Fitting a nanobody to a Lon protease domain

How does a binder grip a surface that is partly oily and partly polar? This site, on a eukaryotic protein containing a Lon proteolytic domain, sets tyrosines and aliphatic side chains beside charged groups and accessible backbone. A nanobody has to cover the nonpolar parts without leaving polar groups buried and unpaired.

Target sequence: MGLSRPVKPDLAMTGELSLTGKVLPVGGIKEKTIAARRSGVTTLVLPFGNQKDFEELPDYLKQGLDVHFASVYDDVYKVALDY

Starting nanobody: EVQLVESGGGLVQAGESLRLSCAASGSIFNYLLLGWYRQPPGKQREGVAAIFPESDPRYAESVKGRFAISKANAKNTVYLQMNSLRPEDTAVYYCKVIGLVGSYWGQGTQVTVSS

Computed backbone of the complex, before any changes:
């Protein structure tokens, strides 16, 4: 992959986005993870406040995903732009 | 289900400007992040600019101050204004939309900047 900044393939994200630039937790992490996997997503950005919800999922749902936890918009931008 | 078509590329001289457009066939309101990426000749695709719907955009360091991403929701279109173009900006430019069920890429538009 790339000579400088590889683009993250099949990236998806969820979270509640605040006007102050925060990425807030949401419900339904299991269902959202299943939906992302069915769509062929390999990289998933989740709210930091949902870290426990994701880590408590069965291993078969977590395997093969490159998961990033974000608290603020800049955390998401870094994954999307690969900084 | 969502198709993205880039346009506005071409051949320009260094120092000139171009404006790229990305027209979406579906609603871009269903996506959380909109972005522009580029693939220089013989290199991997790299991020250029991205924007949340209600936030200030972010840019790759190499284009800050020269490029501006924007959107027109009524036209279902994302733009990239590219000013003060340099030969190293030569690349195929792609738009991308990112949401829960993955992301969608456009087909790309060639930008060539000669010295």
């Amino acid at each position: 992959m790339g000579l400088s900044r590889p683009v993250k393939p099949d990236l998806a994200m969820t979270g509640e986005l605040s006007l102050t630039g925060k990425v807030l937790p949401v419900g339904g992490i299991k269902e959202k993870t299943i939906a992302a996997r069915r769509s062929g997503v390999t990289t998933l950005v989740l709210p930091f406040g949902n870290q426990k919800d994701f880590e408590e999922l069965p291993d078969y749902l977590k395997q093969g995903l490159d998961v990033h936890f974000a608290s603020v918009y800049d955390d998401v931008y870094k994954v999307a732009l690969d900084y | 289900e969502v198709q993205l078509v880039e346009s506005g590329g071409g051949l320009v001289q260094a120092g000139e400007s171009l404006r790229l457009s990305c027209a979406a066939s579906g609603s871009i309101f269903n996506y959380l992040l909109l972005g522009w990426y580029r693939q220089p000749p013989g290199k991997q695709r790299e991020g250029v600019a991205a924007i949340f719907p209600e936030s200030d955009p972010r840019y790759a360091e190499s284009v800050k101050g020269r490029f501006a991403i924007s959107k027109a929701n009524a036209k279902n279109t994302v733009y990239l204004q590219m000013n003060s173009l340099r030969p190293e900006d030569t690349a195929v430019y792609y738009c991308k939309v990112i949401g829960l069920v993955g992301s969608y890429w456009g087909q790309g538009t060639q930008v060539t900047v000669s010295s």

Every structure and outcome here comes from computer prediction, not from experiment. Residues are numbered sequentially along each chain, not by an antibody scheme. Each mutant is compared with the parent, the best design so far.

At the start, the nanobody's CDR2 loop lies against the target helix bearing Tyr73, Asp74 and Tyr77. CDR1 touches the target's Met13, Thr14, Leu17 and Tyr77, while CDR3 meets the strand from Leu11 to Met13 and reaches Lys32 on another helix.

1. Q: What happens with leucine in place of Gly99, in CDR3? A: Predicted binding is far weaker. The parent's glycine makes a backbone-to-backbone hydrogen bond with the target's Met13, whereas the mutant cannot be placed with confidence. A side chain here may crowd the strand or forbid a bend that glycine allows.

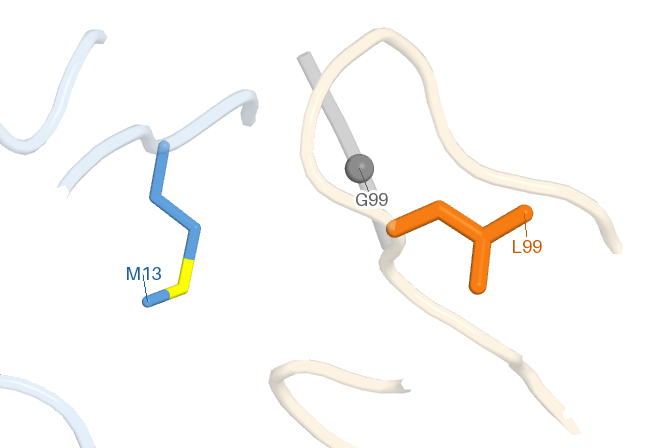
Leucine in place of Gly99 near the target's Met13, with the old side chain gray, the new one orange and target residues blue. Throughout, dashed lines are the polar contacts of just the one model drawn; the text goes by what most predictions agree on, which may be fewer bonds.

2. Q: What about phenylalanine in place of Leu33, in CDR1? A: The mutant comes out far behind in the prediction. Leu33 rests on the target's Tyr77, and the phenylalanine version has no reliable pose. Both residues are hydrophobic, so the rigid ring's size and shape are the likelier problem.

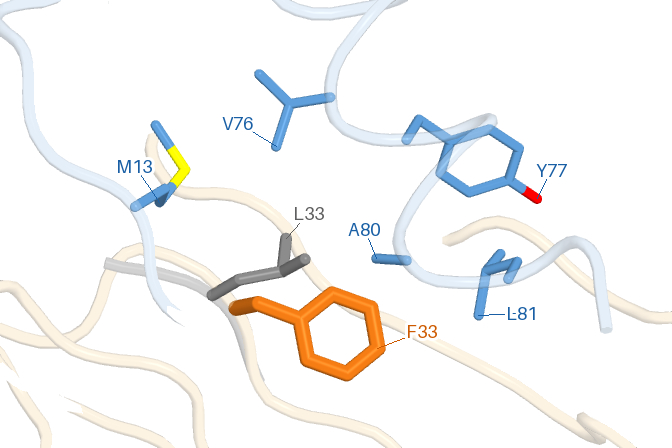
Phenylalanine in place of Leu33, with the target's Met13, Val76, Tyr77, Ala80 and Leu81.

3. Q: Does valine in place of Ile51, in CDR2, make a difference? A: Predicted binding is essentially unchanged. Either side chain only grazes the target's Tyr77, so trimming a carbon probably costs little. A hydrogen bond appears between the nanobody's Ser103 and the target's Asp10, but brings no clear advantage, and the parent stays.

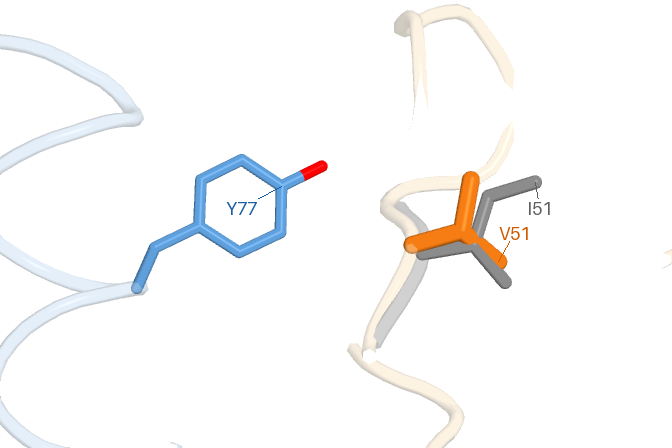
Valine in place of Ile51, beside the target's Tyr77.

4. Q: How does serine in place of Phe52, in CDR2, fare? A: It is predicted to weaken binding. Phe52 nestles among the target's Met13, Leu17, Tyr73, Val76 and Tyr77, and its backbone hydrogen-bonds to Tyr77. The mutant's placement is uncertain, but small, polar serine would presumably leave this oily pocket unfilled.

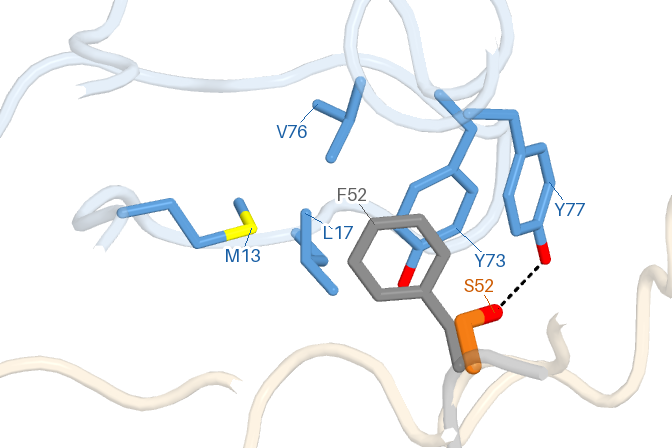
Serine in place of Phe52, with the target's Met13, Leu17, Tyr73, Val76 and Tyr77.

5. Q: What does tryptophan in place of Glu54, in CDR2, do? A: The prediction puts it far behind. Glu54 hardly reaches the target's Leu19, and no trustworthy pose emerges with tryptophan. So slight a contact does not explain the loss, though a bulky ring replacing a charge could disturb the loop.

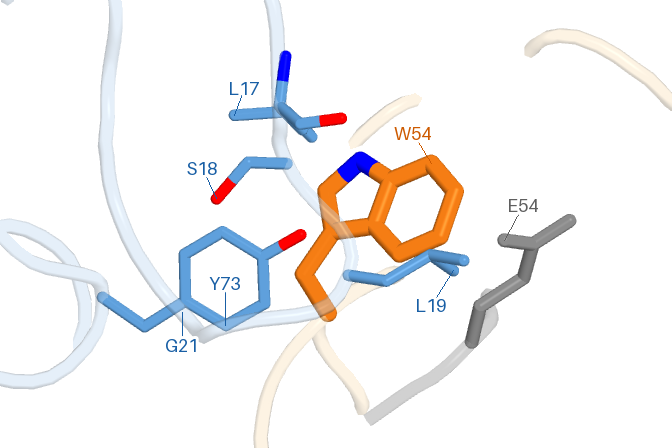
Tryptophan in place of Glu54, laid onto the parent's pose near the target's Leu17, Ser18, Leu19 and Tyr73.

6. Q: And phenylalanine in place of Ser103, in CDR3? A: This mutation is predicted to weaken binding greatly. Serine sits just within reach of the target's Asp10 and Leu11, while the mutant has no well-defined position on the target. There may be too little room for a ring beside the strand.

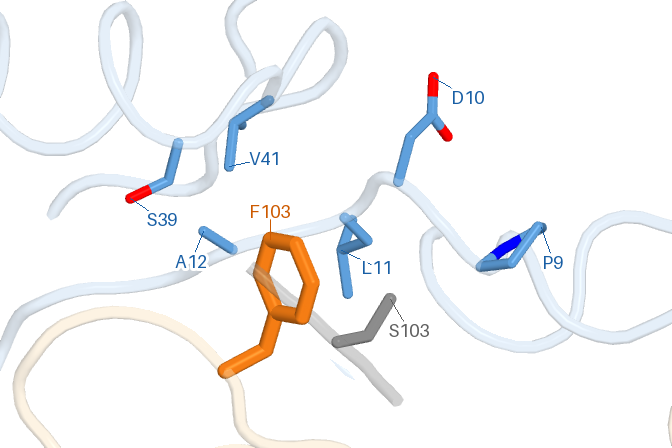
Phenylalanine in place of Ser103, with the target's Asp10, Leu11, Ala12, Ser39 and Val41.

7. Q: What comes of valine in place of Gly99, in CDR3? A: It comes out behind in the prediction, though less so than leucine. Again the parent's backbone bond to the target's Met13 gives way to an uncertain pose. Together, the two mutants suggest that this position needs glycine's small size or flexibility.

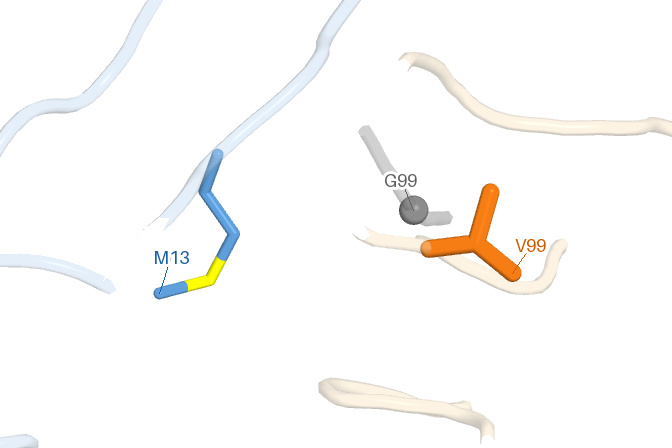
Valine in place of Gly99, near the target's Met13.

8. Q: What is the effect of glycine in place of Arg58, in CDR2? A: Predicted binding falls sharply. Arginine forms a salt bridge with the target's Asp74 and lies against Tyr77. Glycine has no side chain for either job, which plausibly explains why the mutant finds no dependable pose.

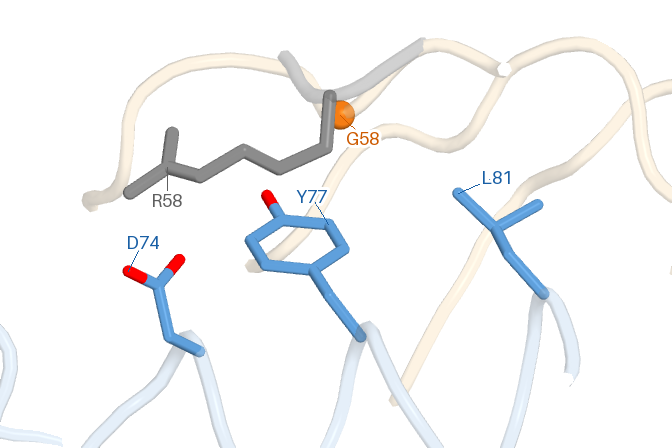
Glycine in place of Arg58, laid onto the parent's pose with the target's Asp74, Tyr77 and Leu81.

9. Q: How about lysine in place of Gly102, in CDR3? A: The prediction is about level, so the parent is kept. Glycine skims the target's Leu11, Ala12 and Val41, whereas lysine leans on Ser39. Elsewhere, the nanobody's Ser55 gains a hydrogen bond to Tyr77 and its Val101 meets Ala35, but its Leu32 leaves Met13, Thr14 and Leu17. Gains and losses may simply cancel.

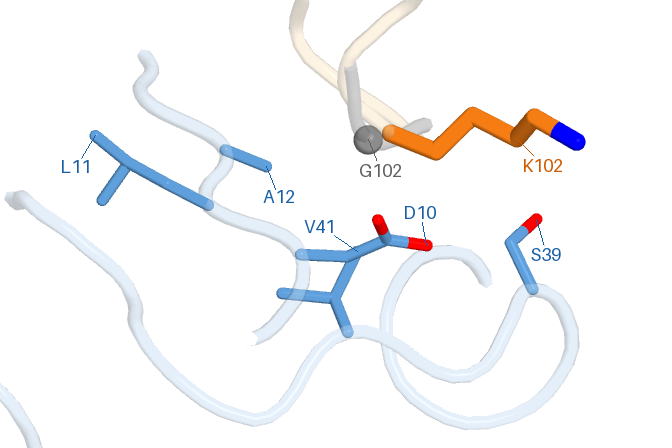
Lysine in place of Gly102, with the target's Leu11, Ala12, Ser39 and Val41.

10. Q: What happens with methionine in place of Phe52, in CDR2? A: Predicted binding is stronger, and this mutant becomes the parent. Methionine gives up the ring's contact with the target's Met13 but keeps Leu17, Tyr73, Val76 and the packing and backbone bond with Tyr77. The nanobody's Pro53 now touches Leu17 and bonds through its backbone to Tyr73, and its Leu33 reaches Ala80. Unlike serine, methionine can fill the pocket, and its flexibility may let the loop settle better than phenylalanine does.

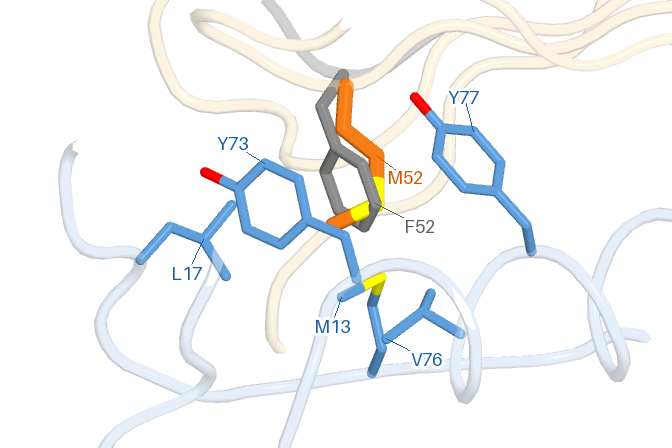
Methionine in place of Phe52, with the target's Met13, Leu17, Tyr73, Val76 and Tyr77.

11. Q: Does phenylalanine in place of Tyr59, in CDR2, change anything? A: Predicted binding holds steady, and the mutation is not carried forward. In this parent the tyrosine only brushes the target's Leu81, and phenylalanine does the same. The hydroxyl that distinguishes them appears to contribute little.

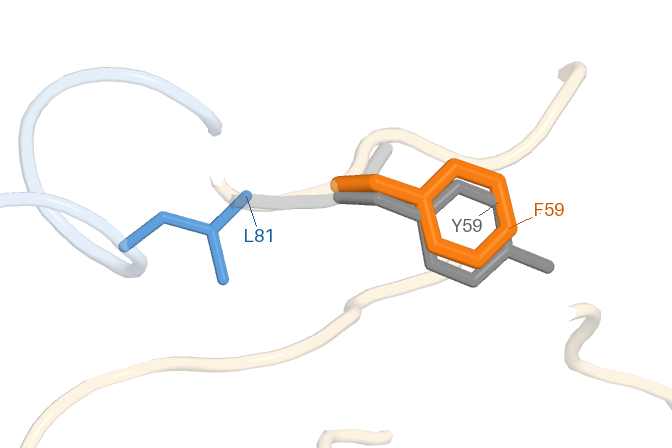
Phenylalanine in place of Tyr59, beside the target's Leu81.

12. Q: How does leucine in place of Arg58, in CDR2, fare? A: It comes out far behind in the prediction, with no convincing pose. Leucine might imitate arginine's packing on the target's Tyr77, but it cannot form the salt bridge to Asp74. With glycine also far behind, arginine's charge and reach both seem to matter.

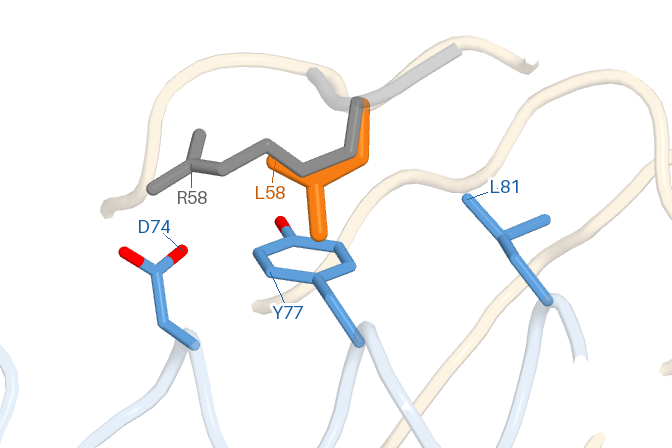
Leucine in place of Arg58, laid onto the parent's pose with the target's Asp74, Tyr77 and Leu81.

13. Q: What about aspartate in place of Leu100, in CDR3? A: It is predicted to strengthen binding and joins Met52 in the new parent. Leucine by now rests on the target's Thr14. Aspartate keeps that contact, adds a salt bridge to Lys32 and pairs its backbone with that of Met13, while the nanobody's Ser55 settles against Tyr77. A carboxylate likely suits the nearby positive charge better than a hydrocarbon does.

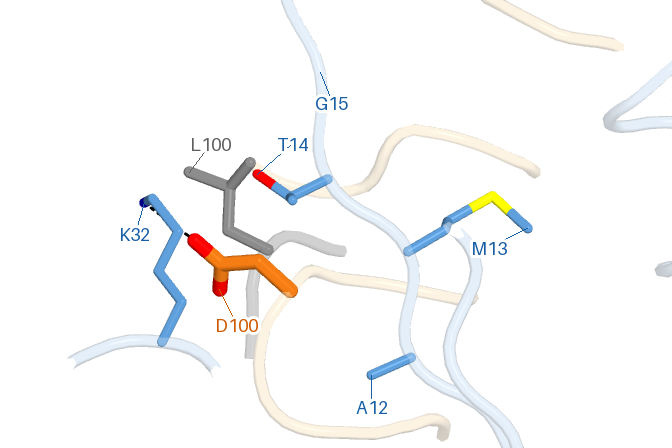
Aspartate in place of Leu100, with the target's Met13, Thr14 and Lys32.

14. Q: What does tyrosine in place of Ala50, in CDR2, do? A: Predicted binding is much weaker. Alanine touches the target's Tyr77 and Leu81, and tyrosine adds packing and a hydrogen bond at Ala80. However, the nanobody's framework Tyr37 stops packing on Ala80 and bonds to the backbone of Tyr83, and its Ser103 loses a backbone bond with Leu11. The ring may act as a wedge, gaining contacts locally while shifting the wider interface.

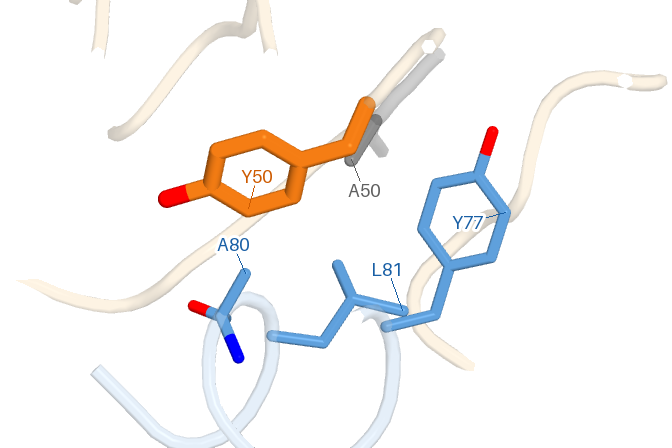
Tyrosine in place of Ala50, with the target's Tyr77, Ala80 and Leu81.

15. Q: And aspartate in place of Glu54, in CDR2? A: The prediction scarcely moves, so glutamate stays. Both acids make only glancing contact with the target's Leu19 and Tyr73. This peripheral position seems to accept a shorter side chain of the same charge, though it does not accept tryptophan.

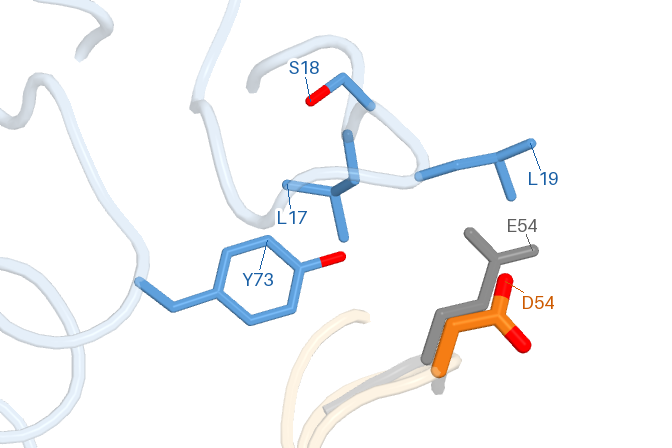
Aspartate in place of Glu54, with the target's Leu17, Ser18, Leu19 and Tyr73.

16. Q: What comes of glutamate in place of Gly102, in CDR3? A: The mutant comes out far ahead in the prediction and takes over as parent. Glycine skims the target's Leu11, Ala12 and Val41, and glutamate merely grazes Ala12, so its own contacts do not explain the gain. Nearby, the nanobody's Lys96 hydrogen-bonds to the backbone of Leu11, its Asp100 to Thr14, and the backbone of its Val101 to that of Met13. Its Leu33 lets go of Met13, Tyr77 and Ala80. Glutamate may favor a CDR3 shape that fits the strand, a benefit not seen with lysine in an earlier parent.

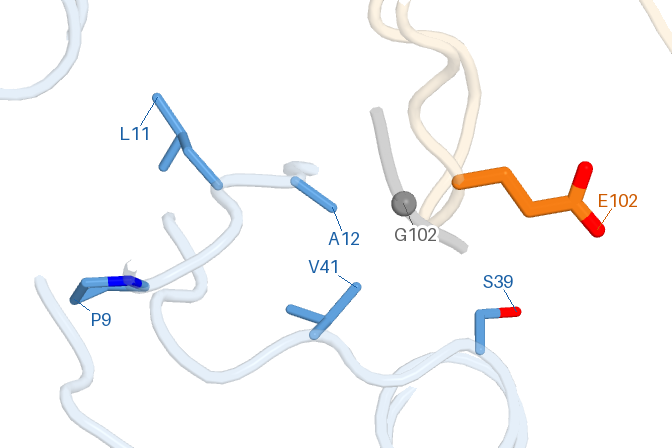
Glutamate in place of Gly102, with the target's Leu11, Ala12, Ser39 and Val41.

17. Q: What is the effect of threonine in place of Val101, in CDR3? A: It is predicted to weaken binding substantially. Valine pairs its backbone with the target's Met13 and packs against Thr14 and Lys32. Threonine keeps only Lys32, shifting toward Ala35 and a backbone bond to Ser39. The nanobody's Lys96 and Asp100 lose their hydrogen bonds to Leu11 and Thr14, although its Leu33 recovers its contacts. Exchanging a methyl for a hydroxyl apparently unseats the loop from the strand.

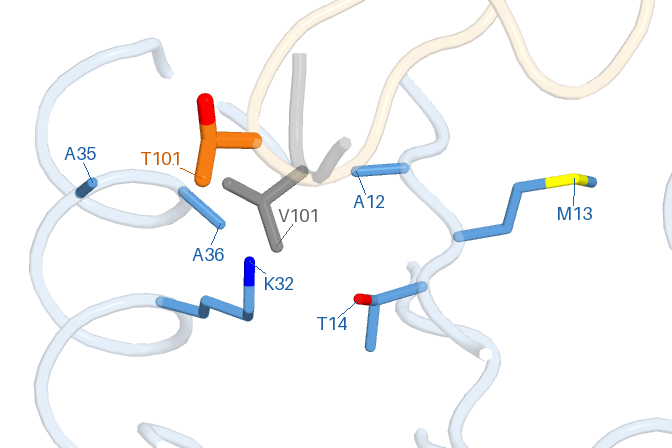
Threonine in place of Val101, with the target's Met13, Thr14, Lys32 and Ala35.

18. Q: How does valine in place of Asp100, in CDR3, fare? A: Predicted binding is weaker, so aspartate stays. Valine touches the target's Lys32 but cannot reproduce the salt bridge to it or the hydrogen bond to Thr14. The nanobody's Leu32 and Val101 also lose touch with Thr14. As with leucine, a nonpolar side chain seems a poorer match for these polar partners.

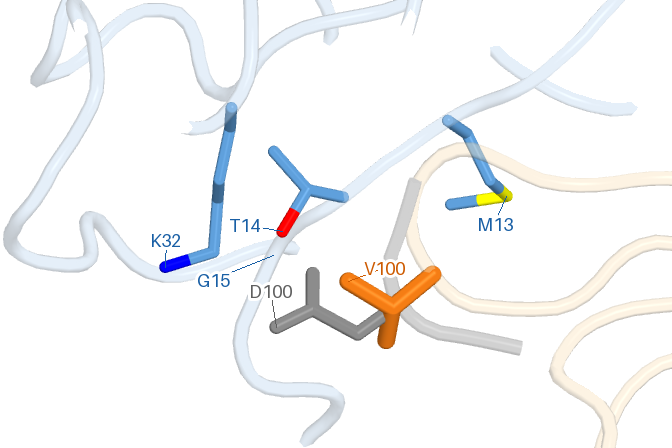
Valine in place of Asp100, with the target's Met13, Thr14 and Lys32.

The best design is mutant 16, which carries Met52, Asp100 and Glu102. It comes out far ahead of the starting nanobody in the prediction, and its interface is modelled with confidence.

Final nanobody: EVQLVESGGGLVQAGESLRLSCAASGSIFNYLLLGWYRQPPGKQREGVAAIMPESDPRYAESVKGRFAISKANAKNTVYLQMNSLRPEDTAVYYCKVIGDVESYWGQGTQVTVSS

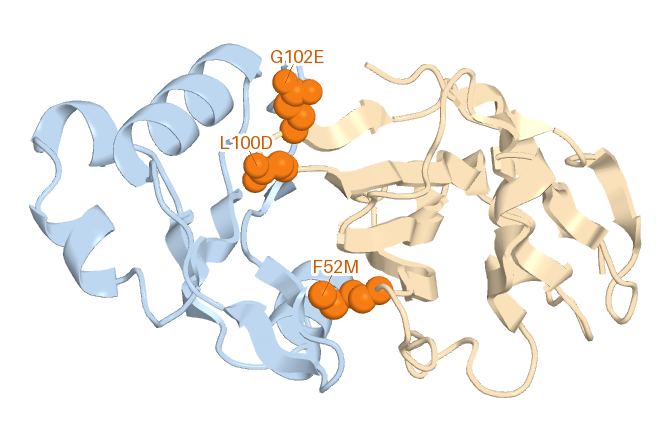
The final complex, with the target pale blue, the nanobody pale orange and the side chains that differ from the start as orange spheres.

So what does this target want? Around its Tyr77 helix, the predictions favor a flexible hydrophobic side chain at nanobody position 52, filling the pocket of Leu17, Tyr73, Val76 and Tyr77. They also favor arginine at 58, paired with the target's Asp74, and a small residue at 50.

Along the target's strand, they favor a CDR3 that hydrogen-bonds to the backbone. That means glycine at 99, an acid at 100 for the target's Thr14 and Lys32, valine at 101 against Met13, and glutamate at 102, probably for an indirect effect. In the final model, the nanobody's Lys96 also pairs with Asp10, and its Leu32 and Ile98 cover the nonpolar surface around Met13.

Conservative mutations at nanobody positions 51, 54 and 59 make little predicted difference. The predictions disfavor large rings at 33, 50, 54 and 103, bulk at 99, small polar side chains at 52 and 101, and removing the charge at 58 or 100.